Interviewer: The target is an ANR family transcriptional regulator from Enterobacter asburiae: MTAERRGLGKEAEERYIMMATKAAELERSGEYCSAAKAWRHDALFALHQKNEVWAESRAVLCSYRVPVERGSST

The starting binder is an antibody Fv: VH: EVQLVESGGGLVQPGGSLRLSCEASEITISYYVMNWVRQAPGKGLEWVSIISPSGRTNYADSVKGRFTISRDNSKNTMYLQMNSLRAEDTAVYYCARTDPDNLAGFWGQGTLVTVSS VL: QSVLTQPPSVSAAPGQKVTISCSGSSSSIRDSDISWYQQLPGTAPKLLIYDNSKRASGIPDRFSGSKSGTSATLGITGLQTGDEADYYCGTLDPIGVRLVFGGGTKLTVL

Co-folded model of the target and the binder:
Amino acid sequence: MTAERRGLGKEAEERYIMMATKAAELERSGEYCSAAKAWRHDALFALHQKNEVWAESRAVLCSYRVPVERGSST
Amino acid sequence: EVQLVESGGGLVQPGGSLRLSCEASEITISYYVMNWVRQAPGKGLEWVSIISPSGRTNYADSVKGRFTISRDNSKNTMYLQMNSLRAEDTAVYYCARTDPDNLAGFWGQGTLVTVSS
Amino acid sequence: QSVLTQPPSVSAAPGQKVTISCSGSSSSIRDSDISWYQQLPGTAPKLLIYDNSKRASGIPDRFSGSKSGTSATLGITGLQTGDEADYYCGTLDPIGVRLVFGGGTKLTVL
């Protein structure tokens, strides 16, 4: 387990960081529908519960910022 | 080379129980989103259950309350505990790995579950 | 709820082209990444196409994928008898936390 974590775990951690960076950029740019979807996708692939909880929280917050009448695809 | 090998299928009476296993090689299954997908004879693919790296789970409505997905990281093995089996659960059961780009490129060969009197 | 609809069957002669459709909604098709799977008789499904149009490793370029509106399409050119199989579209629903598959299309090469 420890040796597997050092090699395969590092790659999985780096992949998550890249995904979360993309979701955060969507959020910073005001793309809230896309950001909410990206954060929920990220939460599914999070390796750690803390990152899953963070991503879900961001998804919820982004969803509140999507206009209800026009934001039908979140 | 990544391989997923299912086992534990067999003939069981309605109301019975069975536990399926999916053992992985070349990967650590706890770093991936893993699924059970089944296929009844002559029918299409039906998603059954999912487990995430952090341990989040979900189930198809047709199996909720009867099936439980789990894994044992020390054995690099995912399980499907199937209780209160019905004839409708008769199928080949596959395990499959899902990657973030919606790639389910790794499937096992399947294990047959037959629920019959 | 997400439903992916495929024709139950299609057929064409060897050497010809066929397309297989996968119809859905804005959430299940337009706003999602679609994968395609080939299942030869008696075997496990094999990934052909992912991310709407990218071929999986080892898949020849006569297999192609595309997406427009609420419909995705698998194209197969230069049909061979070995292409007789069932074909499925599918997607990951990260909000619902599940995989979603189409009903499958049986391809017959006549």

Where do they meet?

Designer: At a mostly helical site. The heavy-chain loops gather around L44, F45 and L47, reaching out to L8, R15 and E56, while the light chain faces K37, R40, H41, L44 and F45. Binder residues carry H: or L:, numbered sequentially along each chain; target residues have no prefix. Every structure and outcome here is computed, not measured. Each trial is compared with the reference, the best design so far.

Interviewer: What does H:R56->H + H:P100->M do?

Designer: Predicted affinity falls sharply. In the reference, H:R56 forms a salt bridge with E56, while H:P100 rests against R15, M19 and F45 and hydrogen-bonds to H41 through its backbone. The variant has no reliable placement, so its contacts are unknown.

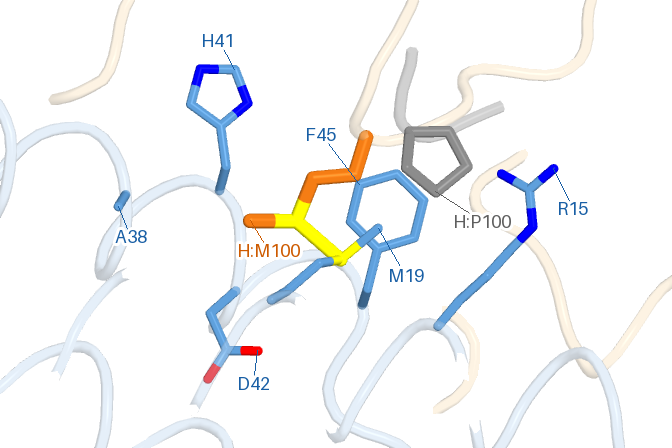
H:P100->M near R15, M19, H41 and F45, with old side chains gray, new ones orange and target residues blue. Throughout, dashed lines are the polar contacts of just the one model drawn; the text follows the consensus of the predictions, so the two can differ.

Interviewer: And H:T98->H + H:D99->G + L:D31->W + L:L92->N?

Designer: It underperforms badly in silico, again without a trustworthy pose. H:T98 and L:L92 normally flank F45, and larger or more polar replacements may suit that ring poorly, but no swap can be singled out.

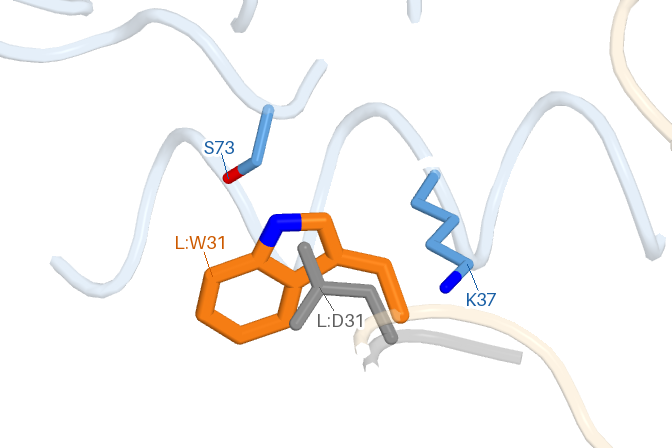
L:D31->W near K37, with the variant laid onto the earlier pose.

Interviewer: What about L:L92->F + L:I95->L?

Designer: That is predicted to be harmful. L:L95 still lies against R40, but L:F92 touches H41 and L44 where leucine covered L44 and F45. Losing hydrophobic contact with F45 may be the cost.

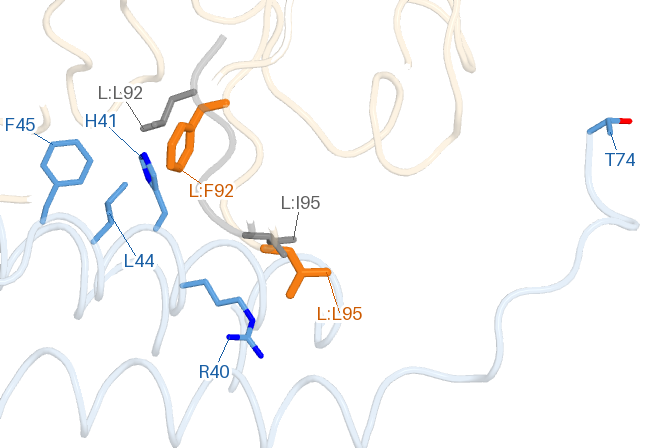
L:L92->F + L:I95->L beside R40, H41, L44 and F45.

Interviewer: H:S54->A + L:S32->D?

Designer: Predicted affinity rises, and this becomes the reference. H:A54 lies against E52, replacing serine's hydrogen bond. L:D32 makes no lasting contact, though its negative charge might suit nearby K37. The contacts don't clearly explain the gain.

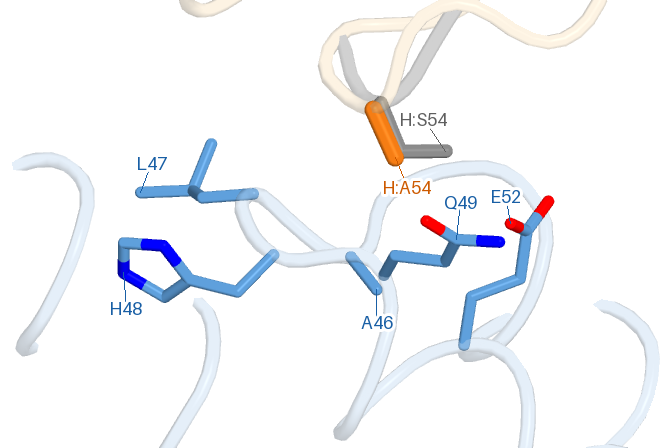
H:S54->A near A46, L47 and E52.

Interviewer: How does L:P94->L fare?

Designer: It outperforms the reference in silico and is carried forward. Proline touched only H41; leucine reaches R40 as well. Its longer side chain probably covers the nonpolar stem of that arginine.

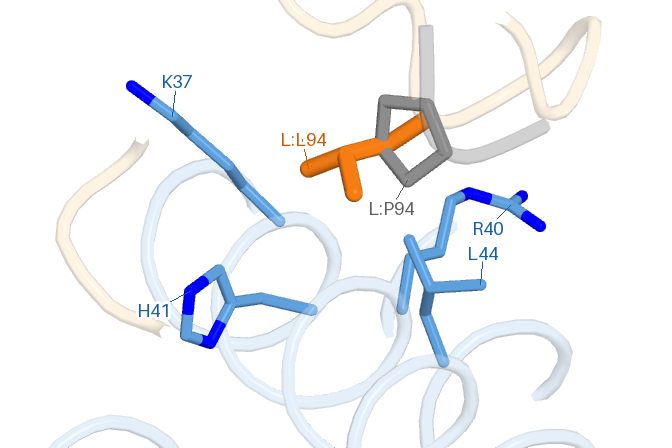
L:P94->L beside R40 and H41.

Interviewer: Take H:I50->L + H:T98->S + H:N102->R + H:L103->P.

Designer: The set is predicted to be helpful, and it all joins the reference. H:L50 now grazes L44, H:S98 keeps threonine's contact with F45, and H:102 and H:103 stay clear of the target. Loop shape may be responsible, since the contacts hardly change.

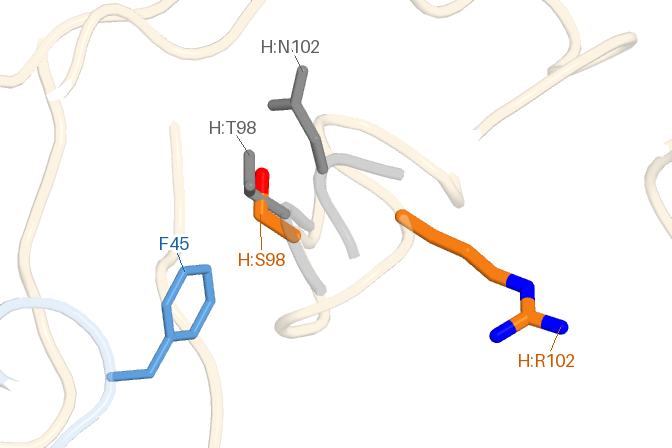
H:T98->S + H:N102->R, with target F45.

Interviewer: What happens with H:D99->E + L:L92->R?

Designer: Predicted affinity falls steeply. New salt bridges join H:E99 to R15 and L:D32 to K37, and L:R92 hydrogen-bonds to H41. But L:92 leaves L44 and F45, L:L94 leaves R40 and H41, and L:D31 loses its backbone bond to K37. The polar gains apparently cannot repay those losses.

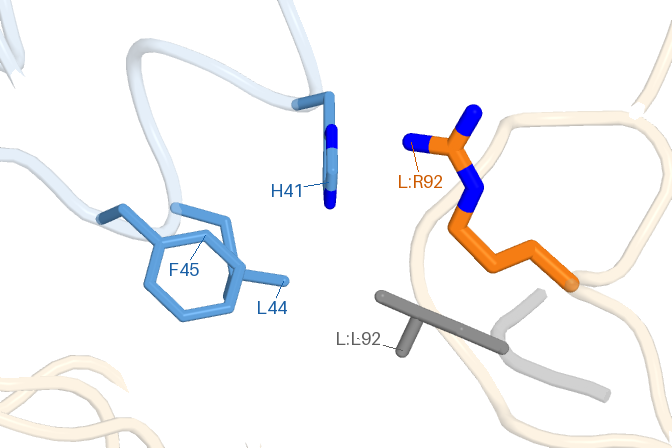
L:L92->R near H41, L44 and F45.

Interviewer: And H:L50->P + H:S52->N + L:L92->I + L:V97->T?

Designer: This is predicted to be very harmful. H:N52 adds hydrogen bonds to E52 and the L44 backbone, yet the other swapped positions all withdraw from L44. A backbone bond that the reference makes between H:A54 and A46 also goes. Proline may distort the strand leading into that loop.

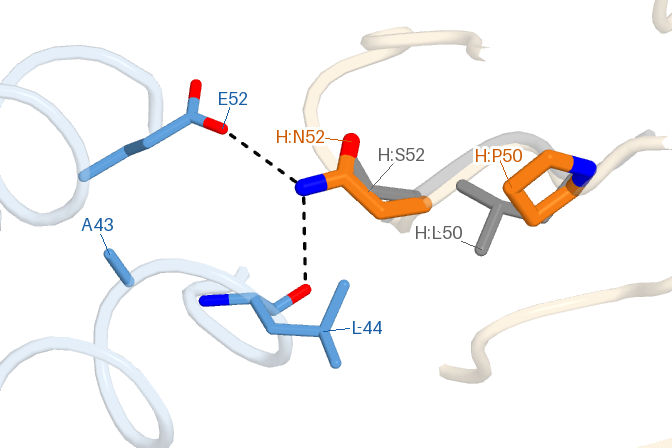
H:S52->N + H:L50->P near L44 and E52.

Interviewer: H:S30->Y + H:S52->G + H:P53->F + H:S98->E?

Designer: It underperforms heavily in silico. H:Y30 reaches R5, but H:G52 only brushes L44, H:F53 keeps L47 while losing F45, and H:E98 puts a charge against F45. H:R56 comes close to the like-charged R40, and the backbone bonds to A46 and K37 disappear. Any of these could contribute.

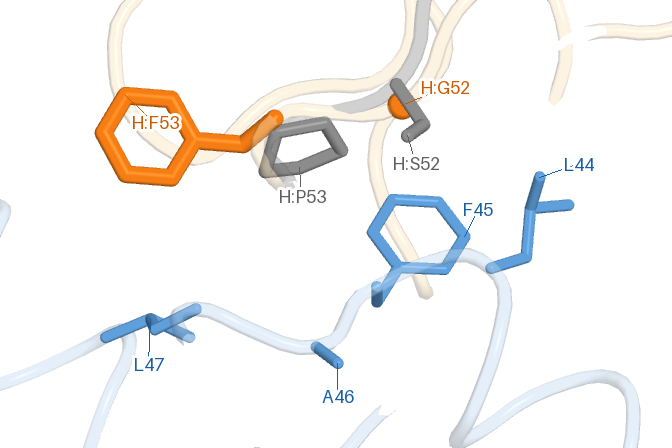
H:P53->F + H:S52->G beside L44, F45 and L47.

Interviewer: What comes of H:R56->S + L:D31->F?

Designer: Predicted affinity holds steady, and the reference stays. H:S56 trades the E56 salt bridge for a hydrogen bond to E52, and L:F31 loses the backbone bond to K37. These polar contacts seem negotiable, perhaps because water competes for them.

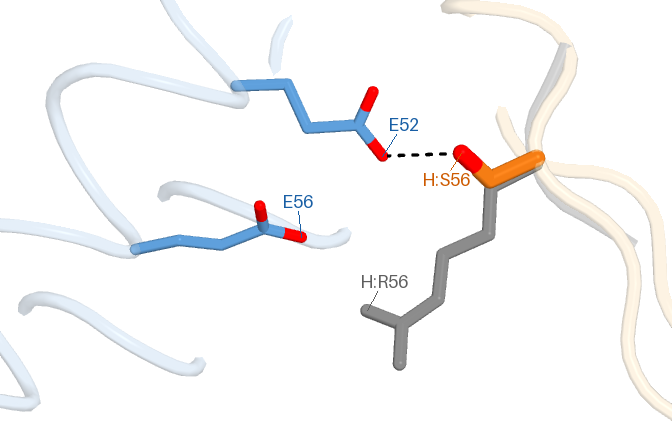
H:R56->S near E52 and E56.

Interviewer: Consider H:Y31->H + L:D32->S + L:L94->F + L:I95->V.

Designer: Predicted affinity falls. H:Y31 spanned L8, G9 and A12, with a backbone bond to R15; histidine retains only A12. L:F94 moves from R40 toward L44, and the shorter L:V95 scarcely reaches R40. Thinner coverage of both patches is a plausible cause.

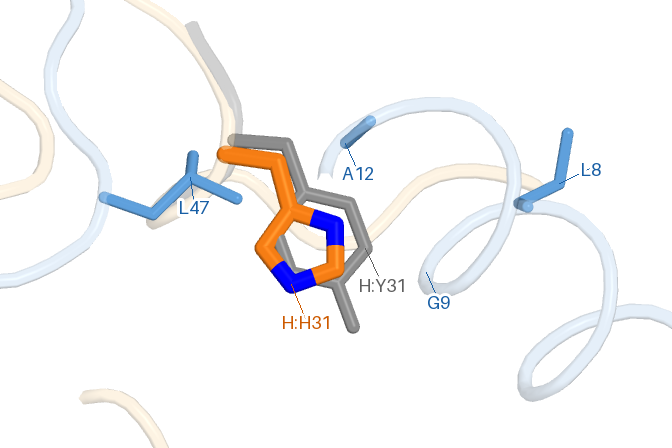
H:Y31->H near L8, G9 and A12.

Interviewer: How about H:S98->V + H:P103->L + L:D32->S + L:L94->H?

Designer: It is predicted to be strongly harmful. The binder shifts: L:H94 leaves R40 and H41, H:V98 loosens on F45, and H:P53 loses that ring altogether. L:S32 gains a hydrogen bond to K37, but the backbone bonds to A46 and H41 go. Which swap drives the shift is unclear.

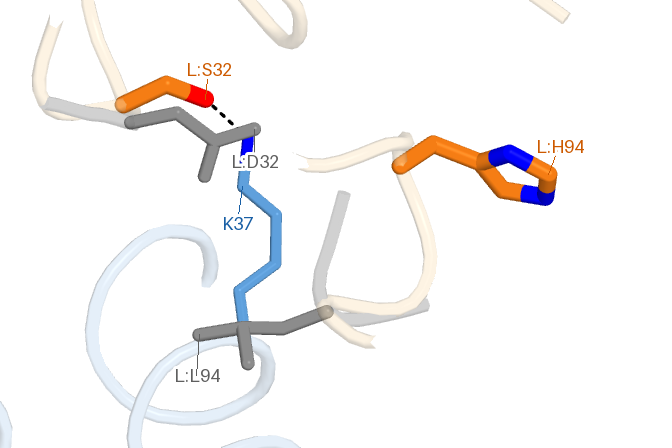
L:L94->H + L:D32->S near K37, with the old binder laid onto the new pose.

Interviewer: And H:S98->F alone?

Designer: It underperforms in silico. Both side chains touch F45, so the contacts give no clear reason. I infer that space there is tight, and that a second aromatic ring crowds it.

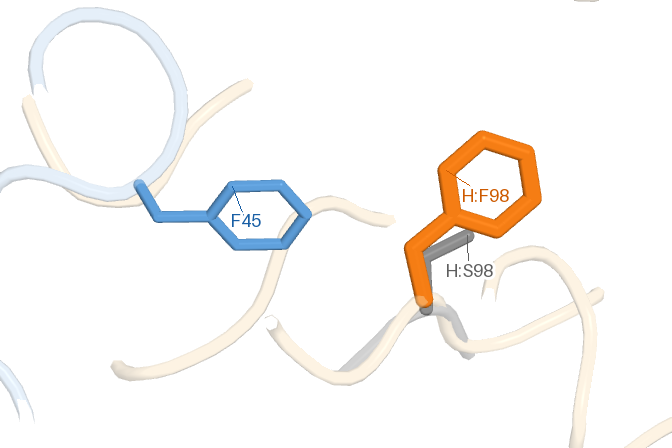
H:S98->F beside F45.

Interviewer: What does H:P53->H + H:P100->L bring?

Designer: A large fall in predicted affinity. H:L100 keeps proline's partners, but H:H53 loses F45 while hydrogen-bonding to the L47 backbone. The H:A54 bond to A46 breaks, and H:R102 approaches R15, another positive charge. Either proline may have been holding its loop in shape.

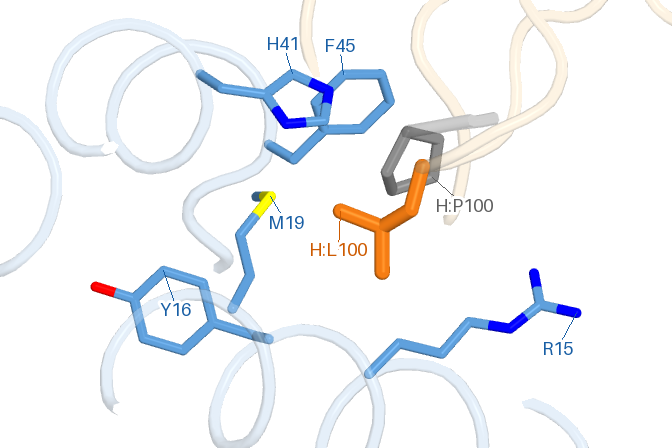
H:P100->L near R15, M19, H41 and F45.

Interviewer: H:S52->G + L:D32->S + L:D33->N + L:L92->I?

Designer: That is predicted to be harmless, though no gain, so the reference stays. H:G52 and L:I92 give up packing on L44, but H:L50 moves in, possibly compensating, and isoleucine still covers F45. H:R56 gains a salt bridge with E52. The removed aspartates only skimmed K37.

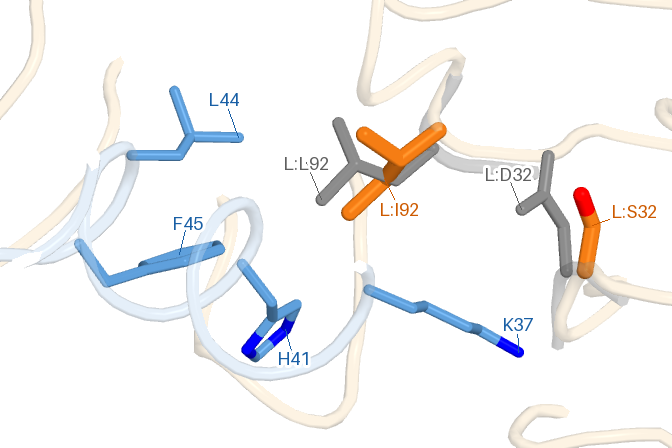
L:L92->I + L:D32->S near K37, L44 and F45.

Interviewer: What about L:S28->L?

Designer: Predicted affinity is essentially unchanged, and the swap is not kept. Neither side chain stays in contact with the target, so the added hydrophobic surface presumably has nothing to cover.

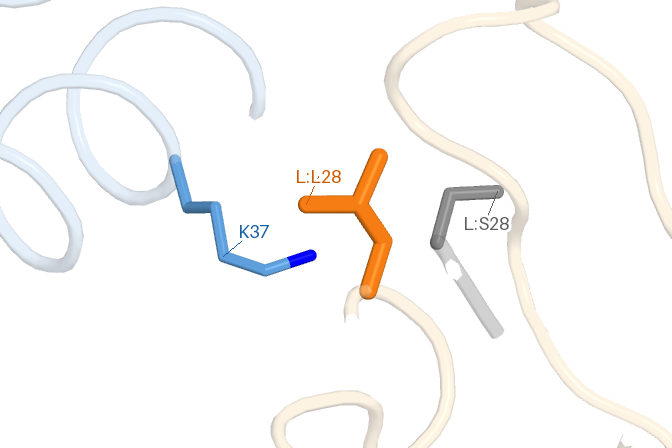
L:S28->L, with target K37.

Interviewer: And H:T28->S?

Designer: It matches the reference in silico without replacing it. Threonine only grazed L8, so losing a methyl group there seems to cost little.

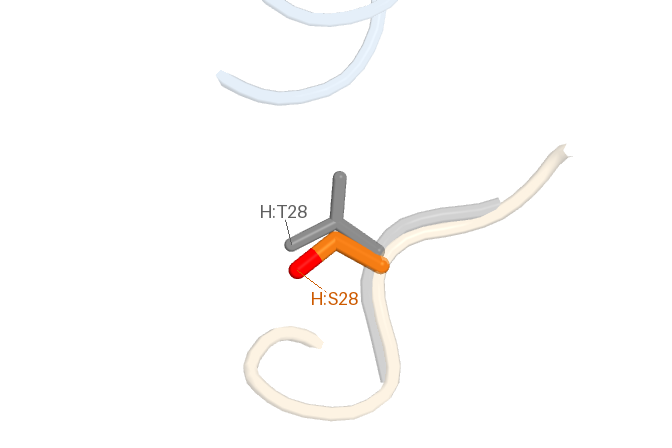
H:T28->S, with no target residue close enough to draw.

Interviewer: How does L:D31->W do alone?

Designer: It is predicted to be harmless, and is not adopted. The hydrogen bond to K37 survives, as it uses the binder's backbone. That suggests this swap alone was not behind the second trial's poor result, although the reference has changed since.

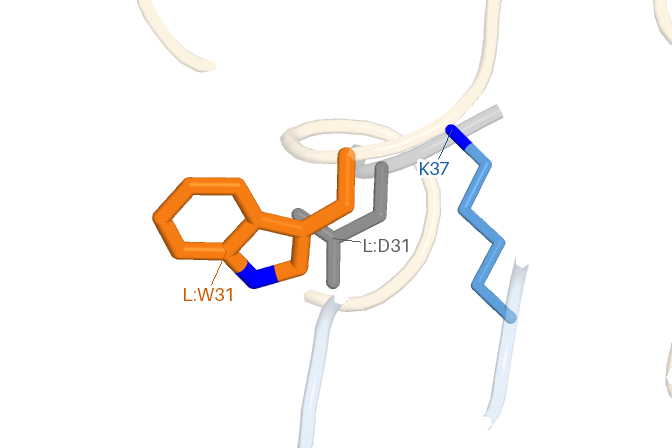
L:D31->W beside K37.

Interviewer: Which design is best overall?

Designer: The one from the sixth trial, carrying H:I50->L + H:S54->A + H:T98->S + H:N102->R + H:L103->P + L:S32->D + L:P94->L. It far outperforms the start in silico, with a confidently modelled interface: VH: EVQLVESGGGLVQPGGSLRLSCEASEITISYYVMNWVRQAPGKGLEWVSLISPAGRTNYADSVKGRFTISRDNSKNTMYLQMNSLRAEDTAVYYCARSDPDRPAGFWGQGTLVTVSS VL: QSVLTQPPSVSAAPGQKVTISCSGSSSSIRDDDISWYQQLPGTAPKLLIYDNSKRASGIPDRFSGSKSGTSATLGITGLQTGDEADYYCGTLDLIGVRLVFGGGTKLTVL

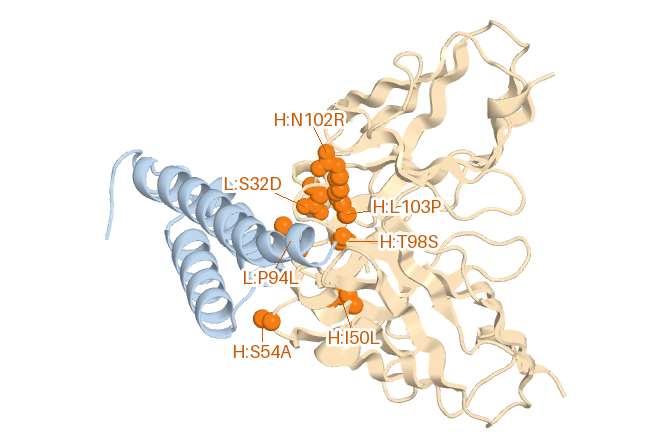
The final complex, with the target pale blue, the binder pale orange and changed side chains as orange spheres.

Interviewer: So what does this target want from a binder?

Designer: The predictions favor close, largely nonpolar coverage of L44 and F45, from H:V33, H:P53, H:P100 and an aliphatic residue at L:92, with something small such as serine at H:98. They favor leucine at L:94 against R40 and H41, the only gain traced to a single swap. Isoleucine at L:95 on R40 and tyrosine at H:31 over L8, G9 and A12 also look worth keeping, as do the backbone bonds to A46 and H41, though that evidence comes from combined swaps. H:28, H:56, L:28 and L:31 appear more forgiving. The predictions argue against bulk or charge beside F45, against replacing the prolines at H:53 and H:100, and against trading central packing for extra salt bridges or hydrogen bonds.